A tyrosine on one helix of the target, a TIGR02444 family protein from Gammaproteobacteria, is this site's landmark. The nanobody's CDR3 loop gathers around it, touching it with nonpolar side chains and hydrogen bonding to it through the backbone. The structures here are models, and every effect on binding is a prediction drawn from them, with nothing measured.

Target: MCADLWSFALSTYTRPGVEAACLRLQEQGADVCLLLCGAWLEQRGVGCVPERMQALQQIARPWQMQVIEPLRRVRVQWRELAQQDESLAALRERVKALELDAERQLLARLEALVLGWQAGDGVGQPQWLERLATEDAANLDPDALQQLRVEVTGT

Starting nanobody: ELQLVESGGGLVQAGGSLTVSCAASGFTVSDYGSGWSRQAPGKERELVAYIHDDGSTSYEDTVKGRFTISRDNAKNTLYLQMNSLKPEDTAMYYCARSGAVFRIFIYWGQGTQVTVSG

Modelled complex:
């Protein structure tokens, strides 16, 4: 069992099929950092209720829209240009590092929020993963979501 | 299934050359950042050479000018050409691929041994 959210996220992400599932869900509008936070909360026995979901979303949505997505757009847009320009390629590598740092910062903010949430509140074992996914995007690929569910449960 | 299989290691004299290769399956090698790390006995694994997803390359300072990373998209294979080899280049050489969402090395091969004598 991983003691912190970042370690849990990396451990889960490296399991077979999880990268492909996460990438597909992200392309469809899902916040993969938030989904992995949900999986971590399931592992810890923290119950999923609407107020907790809303609190996570109020941290995650602005950070995704205002910090991570702008960096990602720059990284994507510069890919072809960087092939022909060594100085721009060096700058693009710094943007990729900032994007990763921003993702890690989001996970740290989500972790800080959930520190006060107690396990075992008598709520059944509600599934954070599926509930968070359906809040973020209307038409997620059910096969990708199921693949992620399978690997998270095996944690 | 995603696999990375290194080959081409062996024994070579100091000053010699060697090419190691990494056959990739389960993904298209040109779509990701990939690279070579090495681990000498009793030492930590260190990044040696990297080809970024945009095609640009980076090298560890001690191998700059001696090592060249490349890829062959038709064979889905990554290469490391090692020239002017020194005894301190002796190590197990590992091929690795970066993740698409979290961009760190997450897939590794089994390694191929390079031994530089003399």
């Amino acid at each position: 069992m991983c003691a912190d959210l970042w370690s849990f996220a990396l451990s889960t992400y490296t399991r077979p099929g999880v990268e492909a599932a996460c990438l597909r869900l992200q392309e469809q509008g899902a916040d993969v950092c938030l989904l992995l936070c949900g999986a971590w909360l399931e592992q810890r026995g923290v119950g999923c209720v609407p107020e907790r979901m809303q609190a996570l979303q109020q941290i995650a949505r602005p950070w995704q829209m205002q910090v991570i997505e702008p960096l990602r757009r720059v990284r994507v847009q510069w890919r072809e240009l960087a092939q022909q320009d060594e100085s721009l390629a060096a700058l693009r590598e710094r943007v990729k590092a900032l994007e990763l740092d921003a993702e890690r910062q989001l996970l740290a903010r989500l972790e800080a929020l959930v520190l006060g949430w107690q396990a075992g509140d008598g709520v059944g074992q509600p599934q954070w993963l599926e509930r968070l996914a359906t809040e973020d995007a209307a038409n997620l690929d059910p096969d990708a979501l199921q693949q992620l569910r399978v690997e998270v449960t095996g944690t | 299934e995603l696999q990375l299989v290194e080959s081409g290691g062996g024994l070579v004299q100091a000053g010699g050359s060697l090419t190691v290769s990494c056959a990739a399956s389960g993904f298209t090698v040109s779509d990701y950042g990939s690279g070579w790390s090495r681990q000498a006995p009793g030492k930590e694994r260190e990044l040696v050479a990297y080809i970024h997803d945009d095609g640009s390359t980076s090298y560890e300072d001690t191998v700059k000018g001696r090592f060249t990373i490349s890829r062959d998209n038709a064979k889905n294979t990554l290469y490391l050409q090692m020239n002017s080899l020194k005894p301190e280049d002796t190590a197990m050489y590992y091929c690795a691929r970066s993740g698409a969402v979290f961009r760190i090395f997450i897939y590794w091969g089994q390694g191929t041994q390079v031994t530089v004598s003399g």

Numbering runs sequentially along each chain and follows no antibody scheme. The landmark is the target's Tyr13, which shares a largely hydrophobic surface with Trp6, Leu10, Leu23, Val32, Leu36 and Leu100. At its edge, target Glu19 forms a salt bridge with the nanobody's Arg97. CDR2 meets a very different part of the target, where the positive Arg79, Arg92 and Lys96 lie near the negative Glu93. Every mutation is in the nanobody, and each mutant is built on the best design so far and compared with it.

The first mutant is Phe102Val, in CDR3. The phenylalanine rests against the target's Trp6, Tyr13, Cys33, Leu36 and Glu103. This mutant scores far below the starting design, and the model can no longer place it reliably on the target. Valine is also hydrophobic, but it is probably too short to fill the space that the ring occupies.

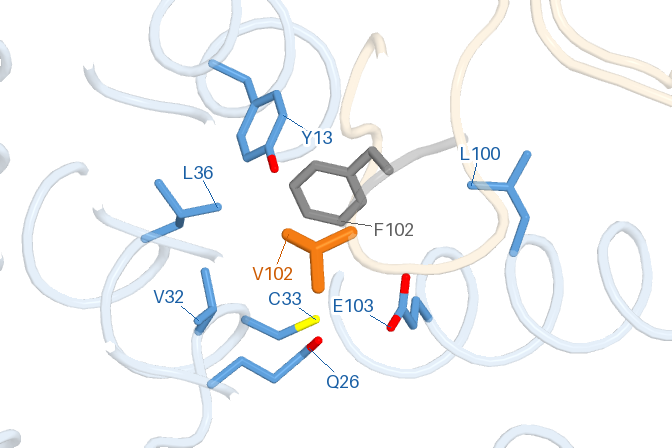
Phe102Val, with the old side chain in gray, the new one in orange, and target residues including Tyr13, Cys33 and Leu36 in blue. Only one of the repeated predictions is pictured each time, with dashes for its possible hydrogen bonds; the description keeps to bonds found in a majority of the models.

Asp53Tyr changes a CDR2 aspartate that forms salt bridges with target Arg79, Arg92 and Lys96, plus a backbone hydrogen bond to Arg79. It underperforms badly in silico. No dependable binding mode emerges, plausibly because a bulky, neutral ring cannot offset that cluster of positive charge.

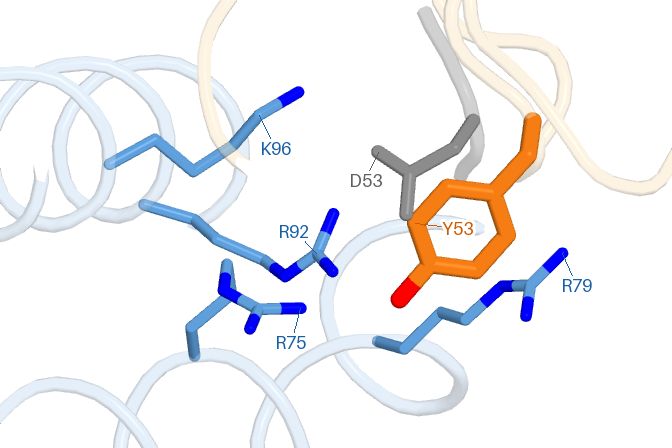
Asp53Tyr, laid onto the earlier design's pose, with target Arg75, Arg79, Arg92 and Lys96.

Back in CDR3, Ile104Leu alters a side chain that touches the target's Leu10 and Leu100. The mutant scores far below the start, and its position on the target becomes uncertain. Isoleucine and leucine differ only in where they branch, so the fit here appears sensitive to shape, at least in this design.

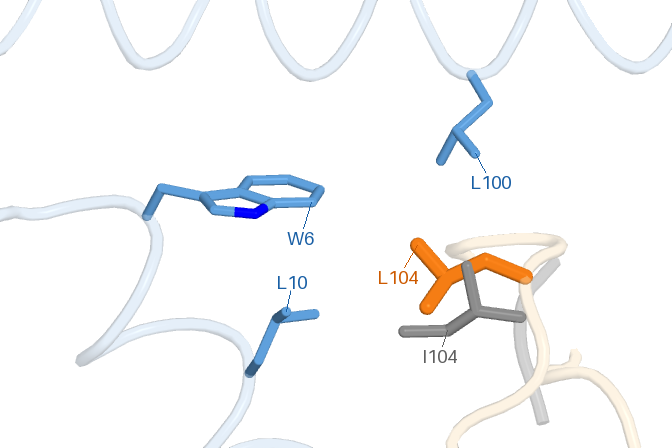
Ile104Leu beside target Trp6, Leu10 and Leu100.

Ile106Leu makes the same swap two residues along, where the isoleucine lies against target Tyr13 and Thr14. It outperforms the starting design in silico and is carried forward. Leucine keeps those contacts and also reaches target Leu10. The broader hydrophobic coverage likely explains the gain, which comes even though the nanobody's Arg103 now sits near the similarly charged Lys96 of the target.

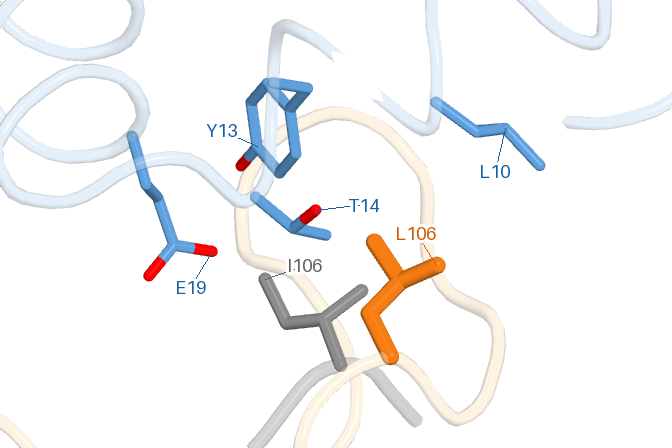
Ile106Leu with target Leu10, Tyr13, Thr14 and Glu19.

With Leu106 in place, Asp53Gln puts a neutral amide where the aspartate pairs with target Arg79, Arg92 and Lys96. The result scores far below the best design so far. Glutamine finds no lasting partner, and the nanobody's neighboring Asp54 loses its own salt bridge to target Arg92. Polarity alone seems insufficient at position 53.

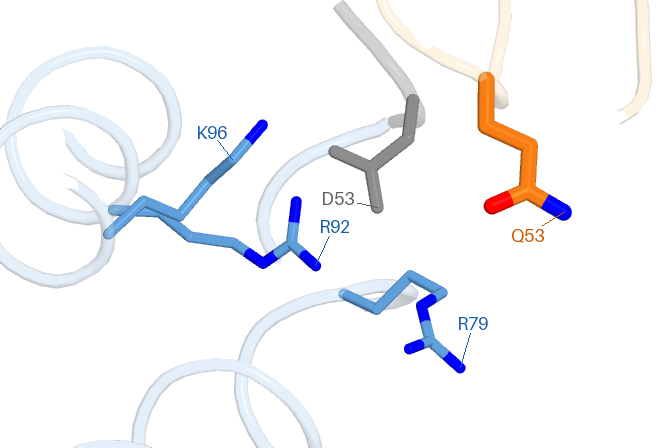
Asp53Gln facing target Arg79, Arg92 and Lys96.

Asp53Glu keeps the negative charge behind those same salt bridges and adds a methylene group. It underperforms in silico. The glutamate only grazes target Lys96, and the nanobody's Asp54 again parts from target Arg92. The loss is smaller than with tyrosine or glutamine, which suggests that charge helps, but that the position also calls for aspartate's shorter reach.

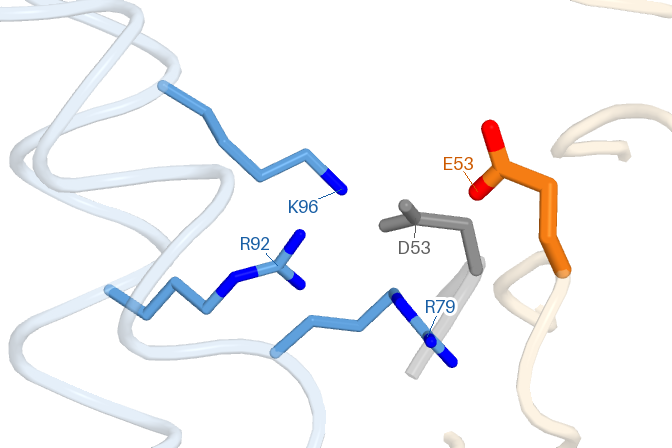
Asp53Glu with target Arg79, Arg92 and Lys96.

In CDR1, Asp31Tyr replaces a residue that just brushes target Arg79. The mutant scores about level with the best design so far and is not kept. The tyrosine makes no consistent contact, and the nanobody's Phe102 loses touch with target Leu100 at no evident cost. Position 31 is probably too peripheral for this swap to matter.

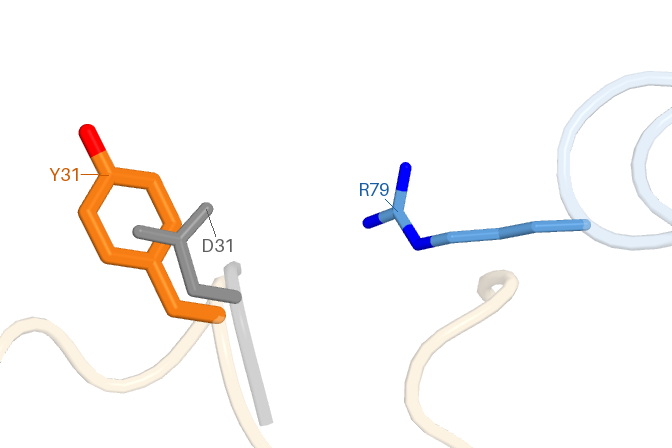
Asp31Tyr near target Arg79.

Next, Ile104Leu is tried on the design carrying Leu106, in which Ile104 contacts only Leu100 of the target. This time the ranking is essentially unchanged, and isoleucine stays. The leucine holds the same contact. One reading is that Leu106 now covers target Leu10, making the exact shape at 104 less important. A mutation's predicted effect can depend heavily on its neighbors.

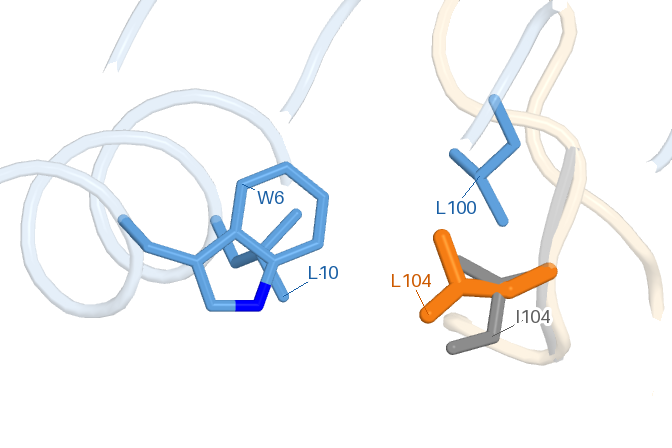
Ile104Leu shown with target Trp6, Leu10 and Leu100.

Gly99Leu adds a side chain to a CDR3 position that has only glancing contact with target Tyr13 and Glu19. It underperforms by a wide margin in silico, leaving no trustworthy model of the complex. Glycine fits tight spaces and allows backbone angles that other residues resist, and either property could matter to this loop.

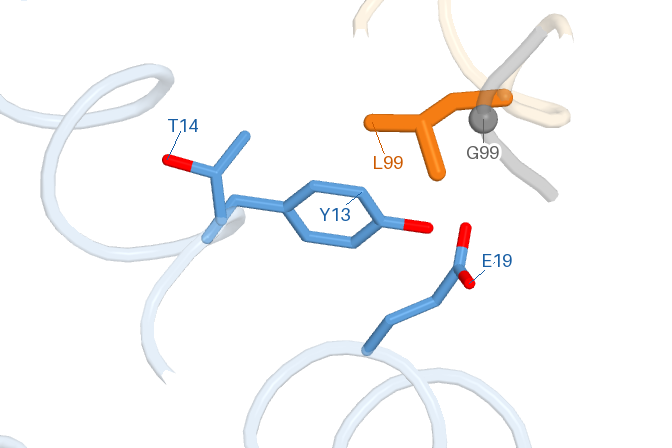
Gly99Leu, laid onto the earlier design's pose, with target Tyr13, Thr14 and Glu19.

His52Ser shrinks a CDR2 residue that leans on target Glu93 and hydrogen bonds to it. The mutant scores far above the best design so far and takes its place. Serine hydrogen bonds to both Glu93 and Lys96 of the target, while the nanobody's Tyr50 now settles against Glu93 with a hydrogen bond of its own. The smaller side chain seems to make room for a richer polar network.

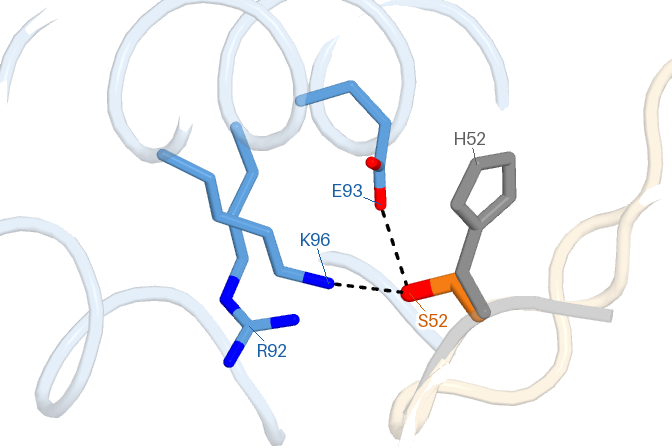
His52Ser with target Arg92, Glu93 and Lys96.

Ser52Tyr exchanges that serine, with its bonds to target Glu93 and Lys96, for a residue whose hydroxyl sits on a ring. It scores far below the serine version. The tyrosine touches Glu93 but makes neither hydrogen bond. Elsewhere in the nanobody, Tyr50 loses its hold on target Glu93, and Asp53 loses its backbone bond to target Arg79. Bulk here likely pushes the neighbors out of position.

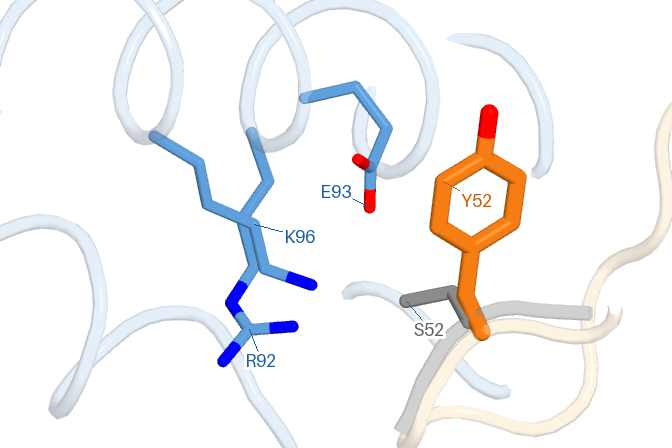
Ser52Tyr beside target Arg92, Glu93 and Lys96.

Gly99Val tries a more compact side chain than leucine at the glycine that skims target Tyr13 and Glu19. In silico it underperforms severely, and no reliable placement is found. Taken together, the two mutants suggest that the loop needs glycine's small size or its flexibility, though they cannot tell us which.

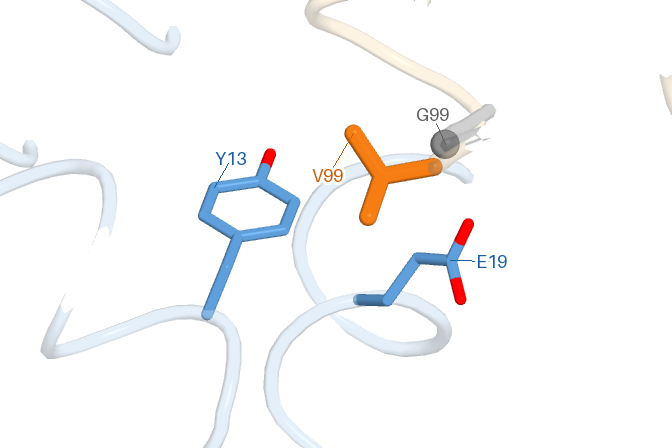
Gly99Val near target Tyr13 and Glu19.

Asp54Tyr changes the CDR2 aspartate that lies against target Arg79 and Ala82 and forms a salt bridge with Arg92. The mutant scores below the best design so far. Tyrosine spreads over the target's Ala82, Gln83, Ala89 and Arg92, hydrogen bonding to Glu93 and the backbone of Ala89. However, the salt bridge is gone, as are the hydrogen bonds from the nanobody's Ser52 and its Asp53 backbone. The added surface apparently does not repay those losses.

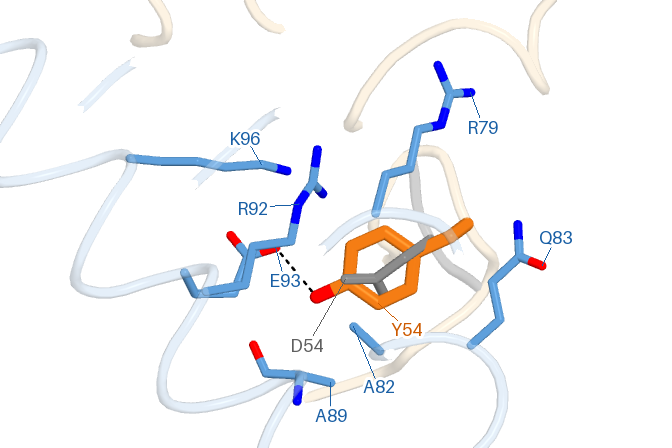
Asp54Tyr among target residues including Ala82, Gln83, Ala89, Arg92 and Glu93.

Asp54Glu lengthens the same partner of target Arg92 while keeping its charge. It comes out roughly even, so aspartate remains. Glutamate forms salt bridges with target Arg92 and Lys96, perhaps making up for the Ser52 hydrogen bonds that the nanobody loses here too. Position 54 seems to favor an acid, with more latitude in length than position 53.

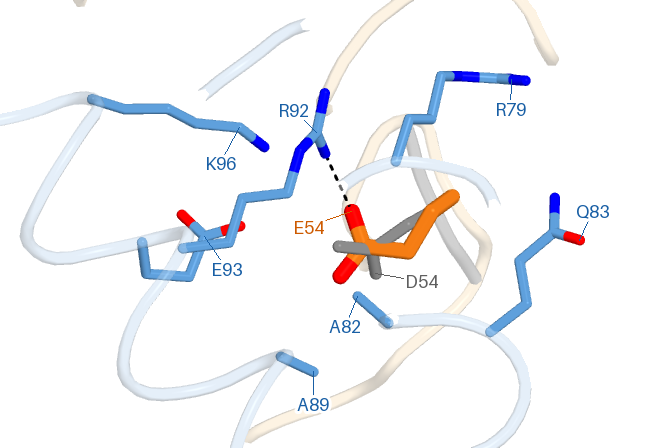
Asp54Glu with target residues including Arg79, Ala82, Gln83, Arg92 and Lys96.

Gly33Asp places an acid in CDR1, at a glycine that has no regular contact with the target. It outperforms the best design so far in silico and is carried forward. The aspartate forms a salt bridge with target Lys96. It also lies near the negative Glu93 of the target, but the nanobody's Asp53 no longer does, and the new attraction probably tips the balance.

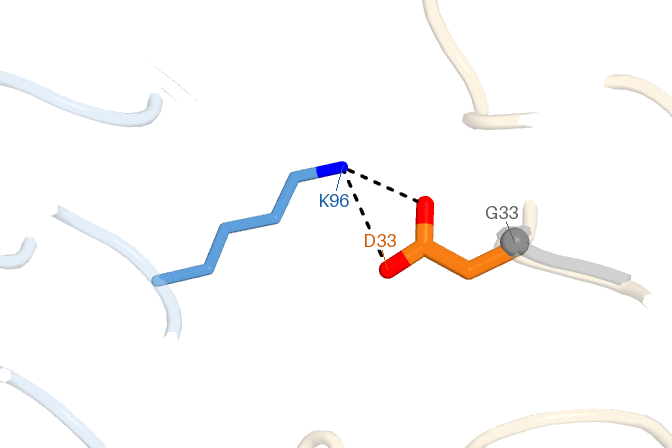
Gly33Asp and target Lys96.

Ala100Asp introduces an acid into CDR3, where the alanine touches target Glu19 and Leu23 and makes backbone hydrogen bonds to Tyr13 and Glu19. The mutant scores about the same and is not adopted. The bond to target Tyr13 disappears, and the nanobody's Val101 loses contact with target Cys22, Leu23 and Gln26. The contacts do not explain why this costs so little.

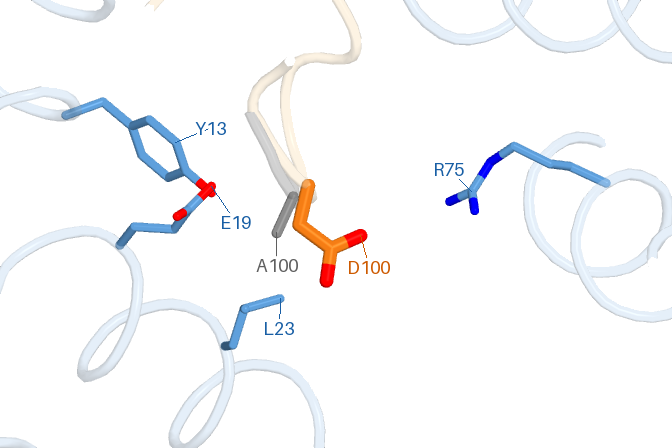
Ala100Asp with target Tyr13, Glu19, Leu23 and Arg75.

Tyr107Phe removes the hydroxyl from a CDR3 residue that sits against target Thr14 and Glu19 and hydrogen bonds to the latter. The result is a near tie, and tyrosine is retained. Phenylalanine gives up the hydrogen bond but stays against both residues and also meets target Tyr13, so the hydroxyl looks dispensable.

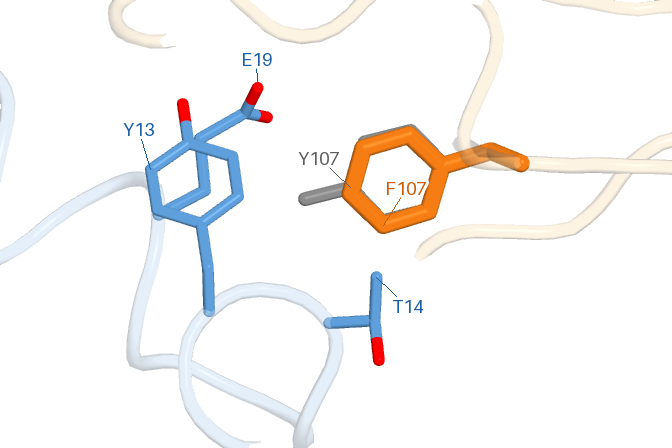
Tyr107Phe beside target Tyr13, Thr14 and Glu19.

Ser52Arg puts a long, positive side chain where serine hydrogen bonds to target Glu93 and Lys96. It underperforms in silico. Arginine forms a salt bridge with Glu93, and the nanobody's Asp31 gains one with target Arg79, but the serine's bonds are lost and the nanobody's Tyr50 disengages from both Glu93 and Lys96. As with histidine and tyrosine, a large residue at 52 seems to keep Tyr50 away from its partners.

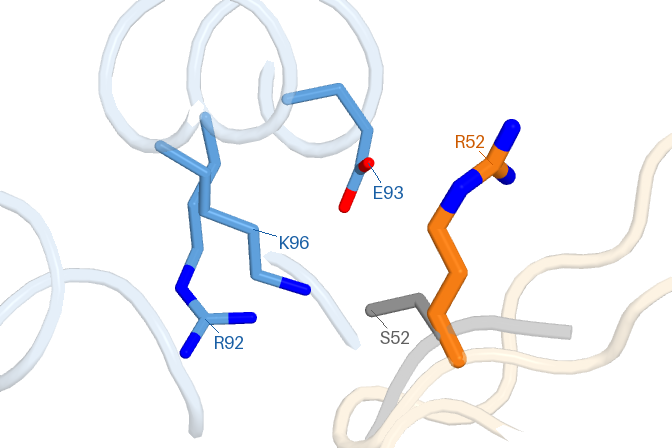
Ser52Arg with target Arg92, Glu93 and Lys96.

The best design overall is Gly33Asp + His52Ser + Ile106Leu. It scores far above the start, and its interface is predicted with confidence.

Final nanobody: ELQLVESGGGLVQAGGSLTVSCAASGFTVSDYDSGWSRQAPGKERELVAYISDDGSTSYEDTVKGRFTISRDNAKNTLYLQMNSLKPEDTAMYYCARSGAVFRIFLYWGQGTQVTVSG

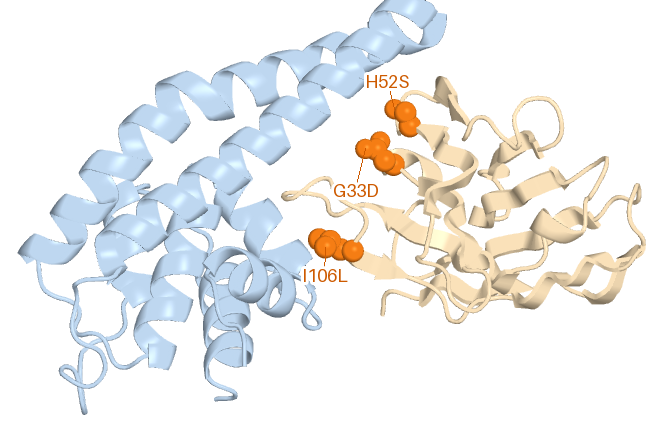
The whole final complex, with the target in pale blue, the nanobody in pale orange, and the side chains of Asp33, Ser52 and Leu106 as orange spheres.

Around the target's Tyr13, the predictions favor a CDR3 with well-fitted hydrophobic side chains: a large ring at 102, supported by Val101, and a leucine at 106 that reaches target Leu10. With that leucine present, position 104 accepts isoleucine or leucine, and 107 accepts tyrosine or phenylalanine. Position 99 is best left as glycine, despite its faint contacts.

Opposite the target's Arg79, Arg92 and Lys96, the predictions favor acids on the nanobody: aspartate specifically at 53, aspartate or glutamate at 54, and another aspartate at 33. A small serine at 52 completes the arrangement, joining Tyr50 in hydrogen bonds to target Glu93 and Lys96. For predicted binding, the changes to avoid are shrinking the side chain at 102, adding bulk at 52 or 99, lengthening the acid at 53, and trading the charge at 53 or 54 for a neutral side chain, even one that covers more of the target.